The target is a gamma-glutamylcyclotransferase AIG2-like domain-containing protein from Pirellulaceae.

Target sequence: MAHEITPFFAYGTLKRGEEREKLWPARPLTVVTAFTQGRLYELGEYPGLVHGEDRIQGELWIFKHRDAANVLKALDEIEGYPRLYGREELPCETFDGQEISATTYLYADPDKLTDERRILPDENGVVVWKRQSIW

Starting nanobody binder, numbered sequentially: QVQLQESGGGLVQAGGSLRLSCKASGITLSSLVATWYRQAPGKERELVALIEGDIIILTVDSVKGRFTISRDNVQNTVYLEMNNLKPEDTAVYYCNAHADDDDPQYWGQGTQVTVSS

The predicted pose of the binder on its target:
Amino acid sequence: MAHEITPFFAYGTLKRGEEREKLWPARPLTVVTAFTQGRLYELGEYPGLVHGEDRIQGELWIFKHRDAANVLKALDEIEGYPRLYGREELPCETFDGQEISATTYLYADPDKLTDERRILPDENGVVVWKRQSIW
Amino acid sequence: QVQLQESGGGLVQAGGSLRLSCKASGITLSSLVATWYRQAPGKERELVALIEGDIIILTVDSVKGRFTISRDNVQNTVYLEMNNLKPEDTAVYYCNAHADDDDPQYWGQGTQVTVSS
């Protein structure tokens, strides 16, 4: 059955308030805070997500079905799919406990990631990427 | 002819509760995306909750834990249960339903919710 909405999980520069937020090619129906399992790395100007057991905080960007192909095409270009990032459907959980599978971009070569680049969980066990401010 | 009719609005004290109803005729809501929007004076209309089938149920961050969307397929009705209401929840609340953006979207007339401090 075709779904009437299509969710994407954003954990990096595409999040609200981050550098690439304006690059989404359509207006979402809504954006909500959500979590997935993984391991997150700081890569300088952007993060990389790989499979793992950490609780990763990001956002579900919810689009109408008619926008889904256009959004996917734009994100593939932005993320350099498939060479720089691959993509998978990952289970995500909202604050209210709703589980929704969402298209998520994963860093394509985890062997290039070092332990010193890993973003560590905070005191609540949550990993979140934020652009570091010089000021 | 397709109609959506909201009811259940009114004046309530802060901390109170209301349940809005959106009854459909002329279409069957169980196969559609149903959405509650609200519009406060001088502000843009904003989505507050969405339900697709019995599978996808979302509320926006600003109302999480306080608002719950649900559906009764026998009554062909979508509900918005609003708890712990705040003055900033004051708005006209609209029900919307659609299956595809290329097809007509259906809107109710709106129901006023006013939360006094």
């Amino acid at each position: 059955m075709a779904h009437e909405i299509t969710p994407f999980f954003a954990y990096g520069t595409l999040k609200r308030g981050e550098e690439r937020e304006k690059l989404w090619p359509a207006r979402p129906l809504t954006v909500v805070t959500a979590f997935t399992q993984g391991r997150l790395y700081e890569l300088g100007e952007y993060p990389g997500l790989v499979h793992g057991e950490d609780r990763i905080q990001g956002e579900l960007w919810i689009f109408k079905h008619r926008d889904a192909a256009n959004v996917l095409k734009a994100l593939d270009e932005i993320e350099g799919y498939p060479r720089l990032y691959g993509r998978e459907e990952l289970p995500c959980e909202t604050f209210d406990g709703q589980e929704i599978s969402a298209t998520t971009y994963l860093y394509a070569d985890p062997d290039k990631l070092t332990d010193e680049r890993r973003i560590l969980p905070d005191e609540n066990g949550v990993v979140v990427w934020k652009r570091q401010s010089i000021w | 002819q397709v109609q959506l009719q909201e009811s259940g609005g009114g004046l309530v004290q802060a901390g109170g509760s209301l349940r809005l109803s959106c009854k459909a005729s002329g279409i069957t809501l169980s196969s559609l995306v149903a959405t509650w929007y609200r519009q406060a004076p001088g502000k843009e209309r904003e989505l507050v909750a969405l339900i697709e089938g019995d599978i996808i149920i979302l509320t926006v961050d600003s109302v999480k834990g306080r608002f719950t969307i649900s559906r009764d397929n026998v009554q062909n009705t979508v509900y918005l249960e609003m708890n712990n209401l705040k003055p900033e929840d004051t708005a006209v609340y609209y029900c919307n339903a659609h299956a595809d953006d290329d097809d007509p979207q259906y809107w109710g007339q709106g129901t006023q919710v006013t939360v006094s401090s």

All structures and binding effects here come from computation rather than measurement.

Q: Binder L58, in CDR2, rests against target I62 and I100. In the model, does L58I tighten or loosen the complex?

A: It tightens the modelled complex greatly, and this mutant becomes the template, the best design so far. I58 contacts target V32 and I62, while binder I56 takes over I100 and H98 reaches target K64. Branching nearer the backbone probably suits this hydrophobic patch.

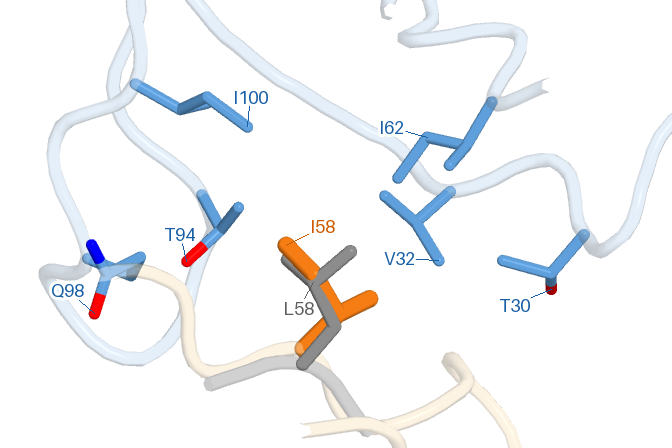
L58I, with the old side chain in gray, the new in orange, and target residues including V32, I62 and I100 in blue. Dashes in these pictures mark polar contacts in a single prediction; the text follows the consensus of the predictions, so the two can differ.

Q: Binder Q105, in CDR3, grazes target K64. Does Q105E make the binder stickier?

A: No, it is predicted to be about equally sticky, so the template stays. E105 forms a salt bridge with K64, but the cost of shedding water may offset the attraction.

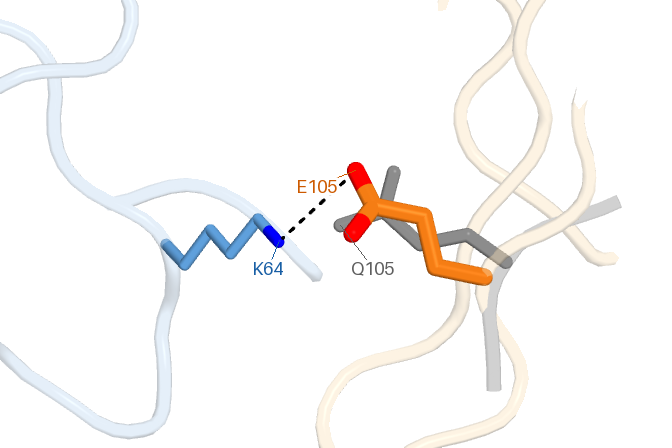
Q105E beside target K64.

Q: Binder I56, in CDR2, lies against target H3, I5 and I100. Would I56L help or hurt the interaction?

A: It hurts predicted binding and is dropped. L56 keeps I5 and I100 but loses H3, so its shape may fit less well in this template.

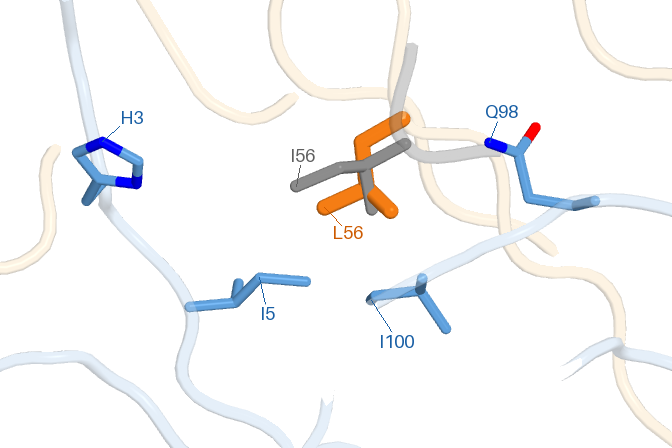
I56L with target H3, I5, Q98 and I100.

Q: Binder G53, in CDR2, has no lasting target contact. What consequence does G53T have for binding?

A: Predicted binding becomes weaker, and glycine stays. T53 finds no steady partner either, while binder D100 loses its contacts with target E4. Glycine may permit a loop shape that threonine resists.

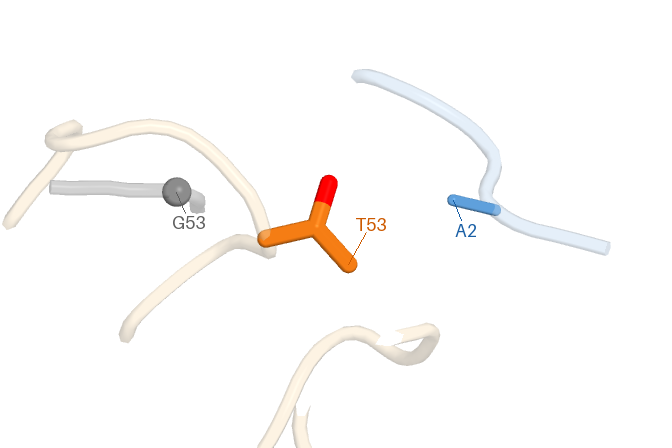
G53T near target A2.

Q: Binder S31, in CDR1, brushes target E4, and L50, in CDR2, sits against target I5. If you tried S31F+L50I, what would you anticipate?

A: A steep predicted decline, so both are discarded. The model cannot place this mutant reliably, leaving no contacts to explain the result or to single out either substitution.

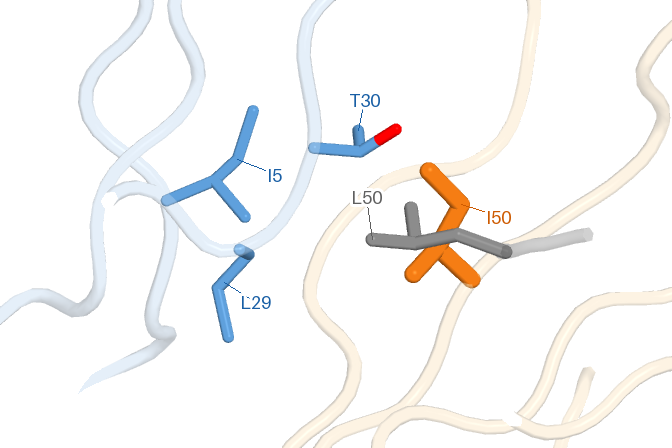
L50I with target I5, L29 and T30.

Q: Binder H98, in CDR3, leans on target K64. Say we engineered H98W: gain, loss, or no real change?

A: A predicted gain, making this the new template. W98 spans target E4, I5, L29 and K64, although binder I56 eases off I5. The broad indole ring probably buries more nonpolar surface, including the hydrocarbon stem of the lysine.

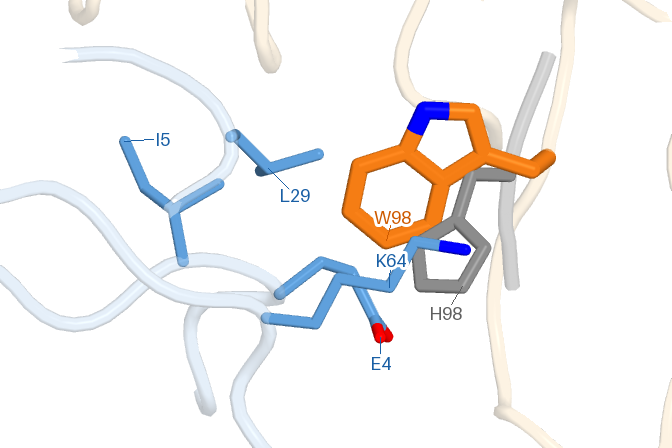
H98W with target E4, I5, L29 and K64.

Q: Binder E52, in CDR2, nestles against target E4 and hydrogen-bonds to its backbone despite their like charges. Binder W98 covers target E4, I5, L29 and K64. Does E52K+W98F tighten or loosen the complex?

A: It loosens the modelled complex greatly, and neither substitution is kept. K52 still touches E4, but loses the hydrogen bond and forms no salt bridge. The smaller F98 retains only L29 and K64. Either change could be responsible.

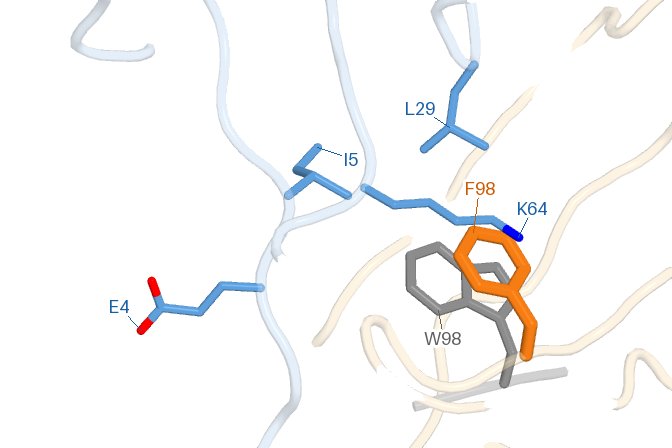
W98F with target E4, I5, L29 and K64.

Q: Binder I58 now rests on target I62, and binder D100, in CDR3, skims target E4. Does I58N+D100E make the binder stickier?

A: No, it is predicted to be less sticky, and the template holds. N58 trades nonpolar contact for a hydrogen bond to target D96, and binder I55 and I57 lose their backbone bonds to target Q98. E100 gains a backbone hydrogen bond to E4 but brings like charges close. Lost packing, lost bonds and repulsion are all plausible causes.

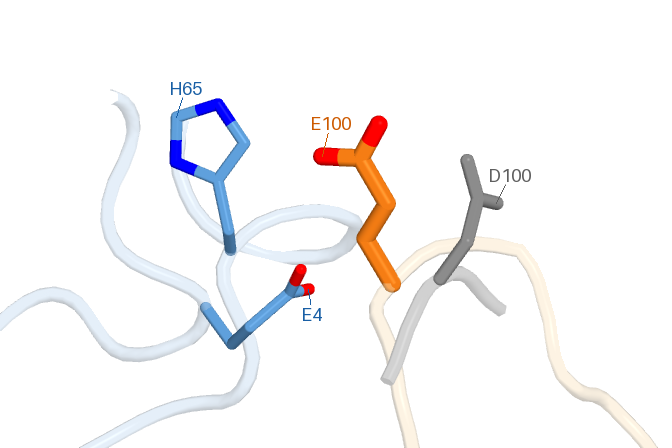
D100E with target E4 and H65.

Q: Binder E52 lies against target E4, bonded to its backbone. Would E52Y help or hurt?

A: It hurts predicted binding badly and is rejected. Y52 contacts target A2 and E4 without the hydrogen bond, and binder L50 loses target I5. The bulky ring may disturb the fit around the target's N-terminus.

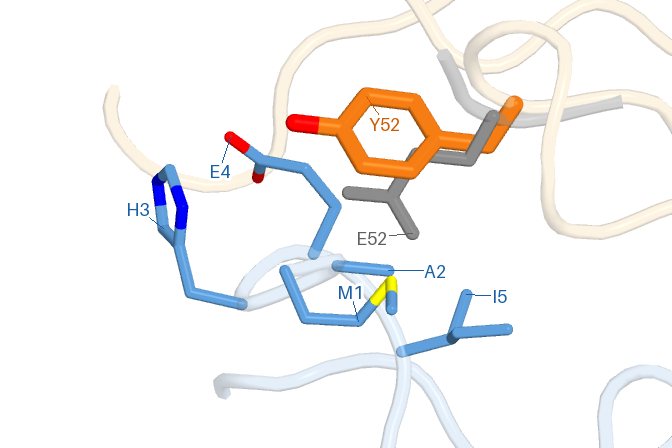
E52Y with target A2, H3, E4 and I5.

Q: Binder I55, in CDR2, hydrogen-bonds through its backbone to target Q98. What consequence does I55F have?

A: Essentially none is predicted, so isoleucine stays. F55 keeps the backbone bond, and its ring appears to find nothing to rest on.

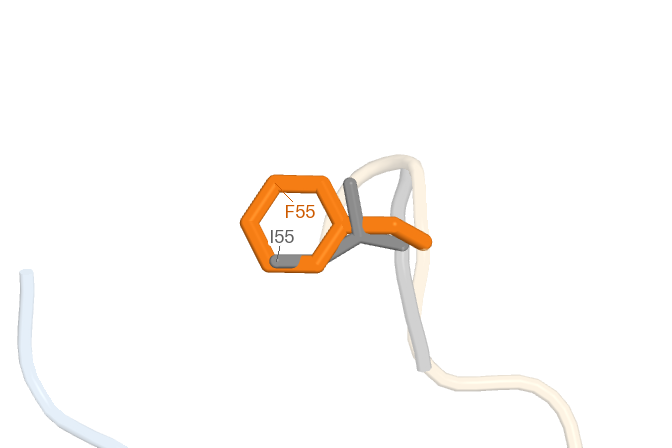
I55F, with no target residue close enough to be drawn.

Q: Binder E52 holds the backbone of target E4, with the two negative charges close together. If you tried E52Q, what would you anticipate?

A: Essentially no predicted change, and the template stands. Q52 still lies against E4, losing both the hydrogen bond and the repulsion, which may cancel out. Since glutamine is tolerated and tyrosine is not, size and shape seem more important here than charge.

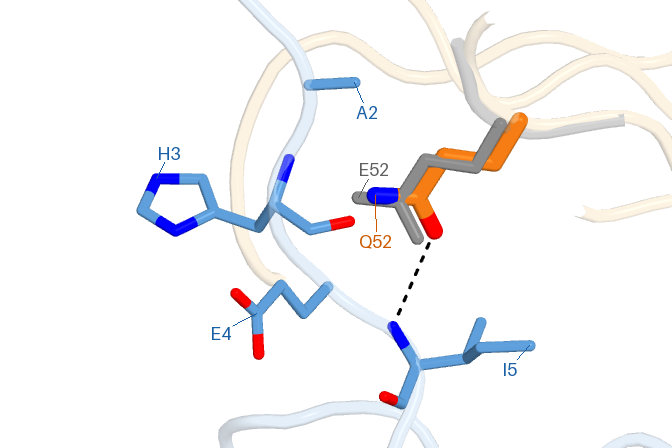
E52Q with target A2, H3, E4 and I5.

Q: Binder I55 meets target Q98 through its backbone. Say we engineered I55N: gain, loss, or no real change?

A: No real change is predicted, and it is not adopted. N55 only grazes target Q98 and E99, while binder I57 swaps its backbone bond to Q98 for simple contact. The contacts do not explain why these losses cost so little.

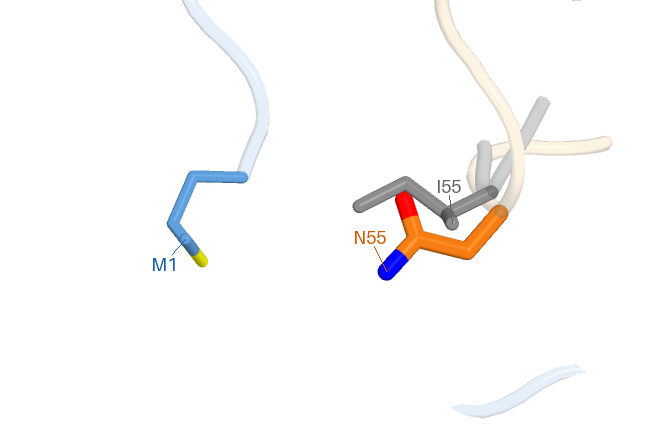
I55N near target M1.

Q: Binder I57, in CDR2, makes a backbone hydrogen bond to target Q98, and binder Q105 brushes target K64. Does I57T+Q105E tighten or loosen the complex?

A: It tightens the modelled complex, and both substitutions enter the template. T57 keeps the backbone bond and adds a side-chain hydrogen bond to Q98, while E105 forms a salt bridge with K64. Q105E alone was neutral, which hints at a role for the threonine hydroxyl, but that was on an earlier template and I57T is not tested alone.

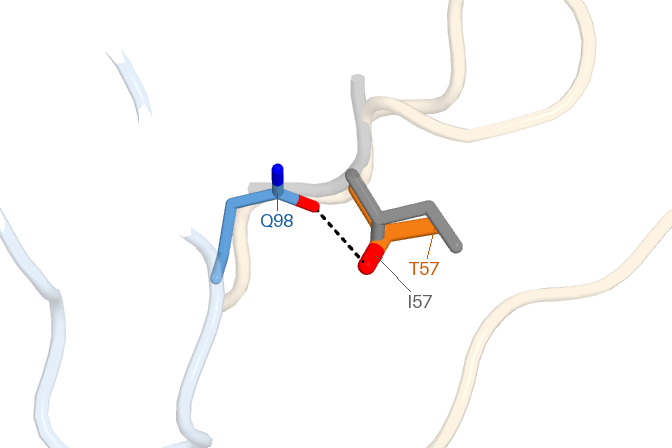
I57T beside target Q98.

Q: Binder I55 still has its backbone bond to target Q98. Does I55G make the binder stickier?

A: No, predicted stickiness is about equal, so the template is unchanged. G55 only skims Q98, and binder T59 loses its bond to target D96, but binder E52 and D54 gain hydrogen bonds to target H3. With phenylalanine, asparagine and glycine all tolerated, this side chain probably contributes little.

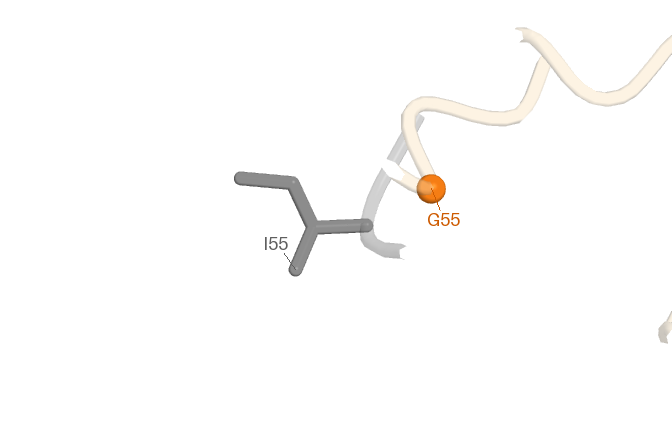
I55G, with no target residue near enough to be shown.

Q: In the current template, binder I56 only lightly touches target I5, Q98 and I100. Would I56L help or hurt here?

A: Neither, really, according to the prediction, and it is not kept. L56 sits more fully against those three and target A2, while binder E52 loses contact with target H3. The same substitution hurt earlier, perhaps because isoleucine then had closer contacts to give up.

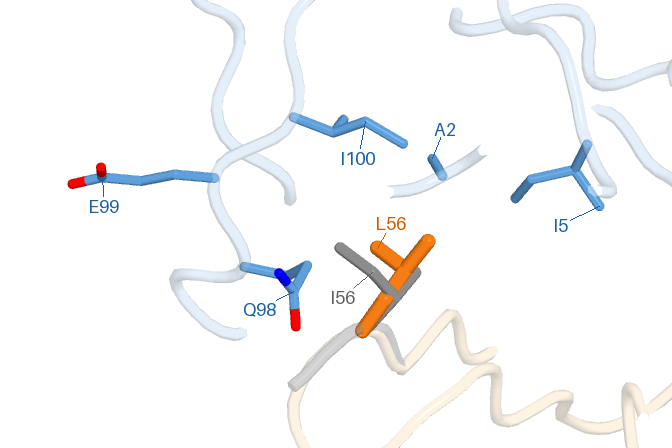
I56L with target A2, I5, Q98 and I100.

The best design carries I57T+L58I+H98W+Q105E. It is predicted to bind far better than the starting nanobody, with a confidently modelled interface.

Final sequence: QVQLQESGGGLVQAGGSLRLSCKASGITLSSLVATWYRQAPGKERELVALIEGDIITITVDSVKGRFTISRDNVQNTVYLEMNNLKPEDTAVYYCNAWADDDDPEYWGQGTQVTVSS

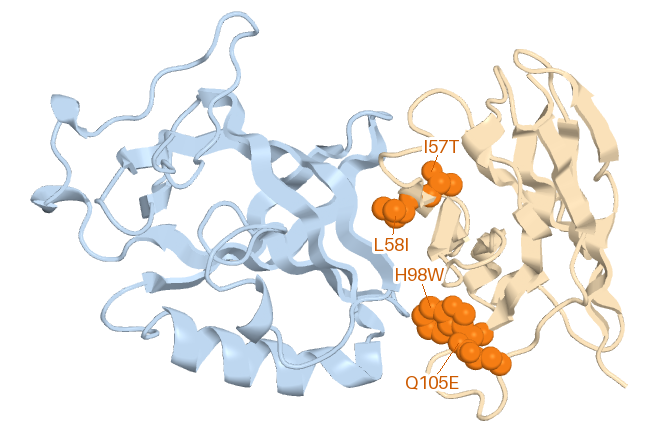
The whole final complex, with the target pale blue, the binder pale orange, and side chains that differ from the start as orange spheres.

For this target, the predictions favor well-fitted nonpolar side chains at two binder positions: isoleucine at 58, against target V32 and I62, and tryptophan at 98, across target E4, I5, L29 and K64. They also favor, as a pair, threonine at 57 to hydrogen-bond with target Q98 and glutamate at 105 to meet target K64. Binder position 52 suits glutamate or glutamine, 53 prefers glycine to threonine, and 55 is permissive. At 56, leucine at best matches isoleucine.

Several binder residues never varied alone also support the modelled interface. D61 forms a salt bridge with target R16 and hydrogen bonds with T33, and T59 bonds to target D96. L47 covers target L29 and T30, L50 rests on target I5, and D100 contacts target E4, H65 and R66.

The predictions argue against a bulky aromatic at binder position 52 and against the combinations S31F+L50I, E52K+W98F and I58N+D100E. They also suggest that an added salt bridge or extra contacts need not, by themselves, improve binding.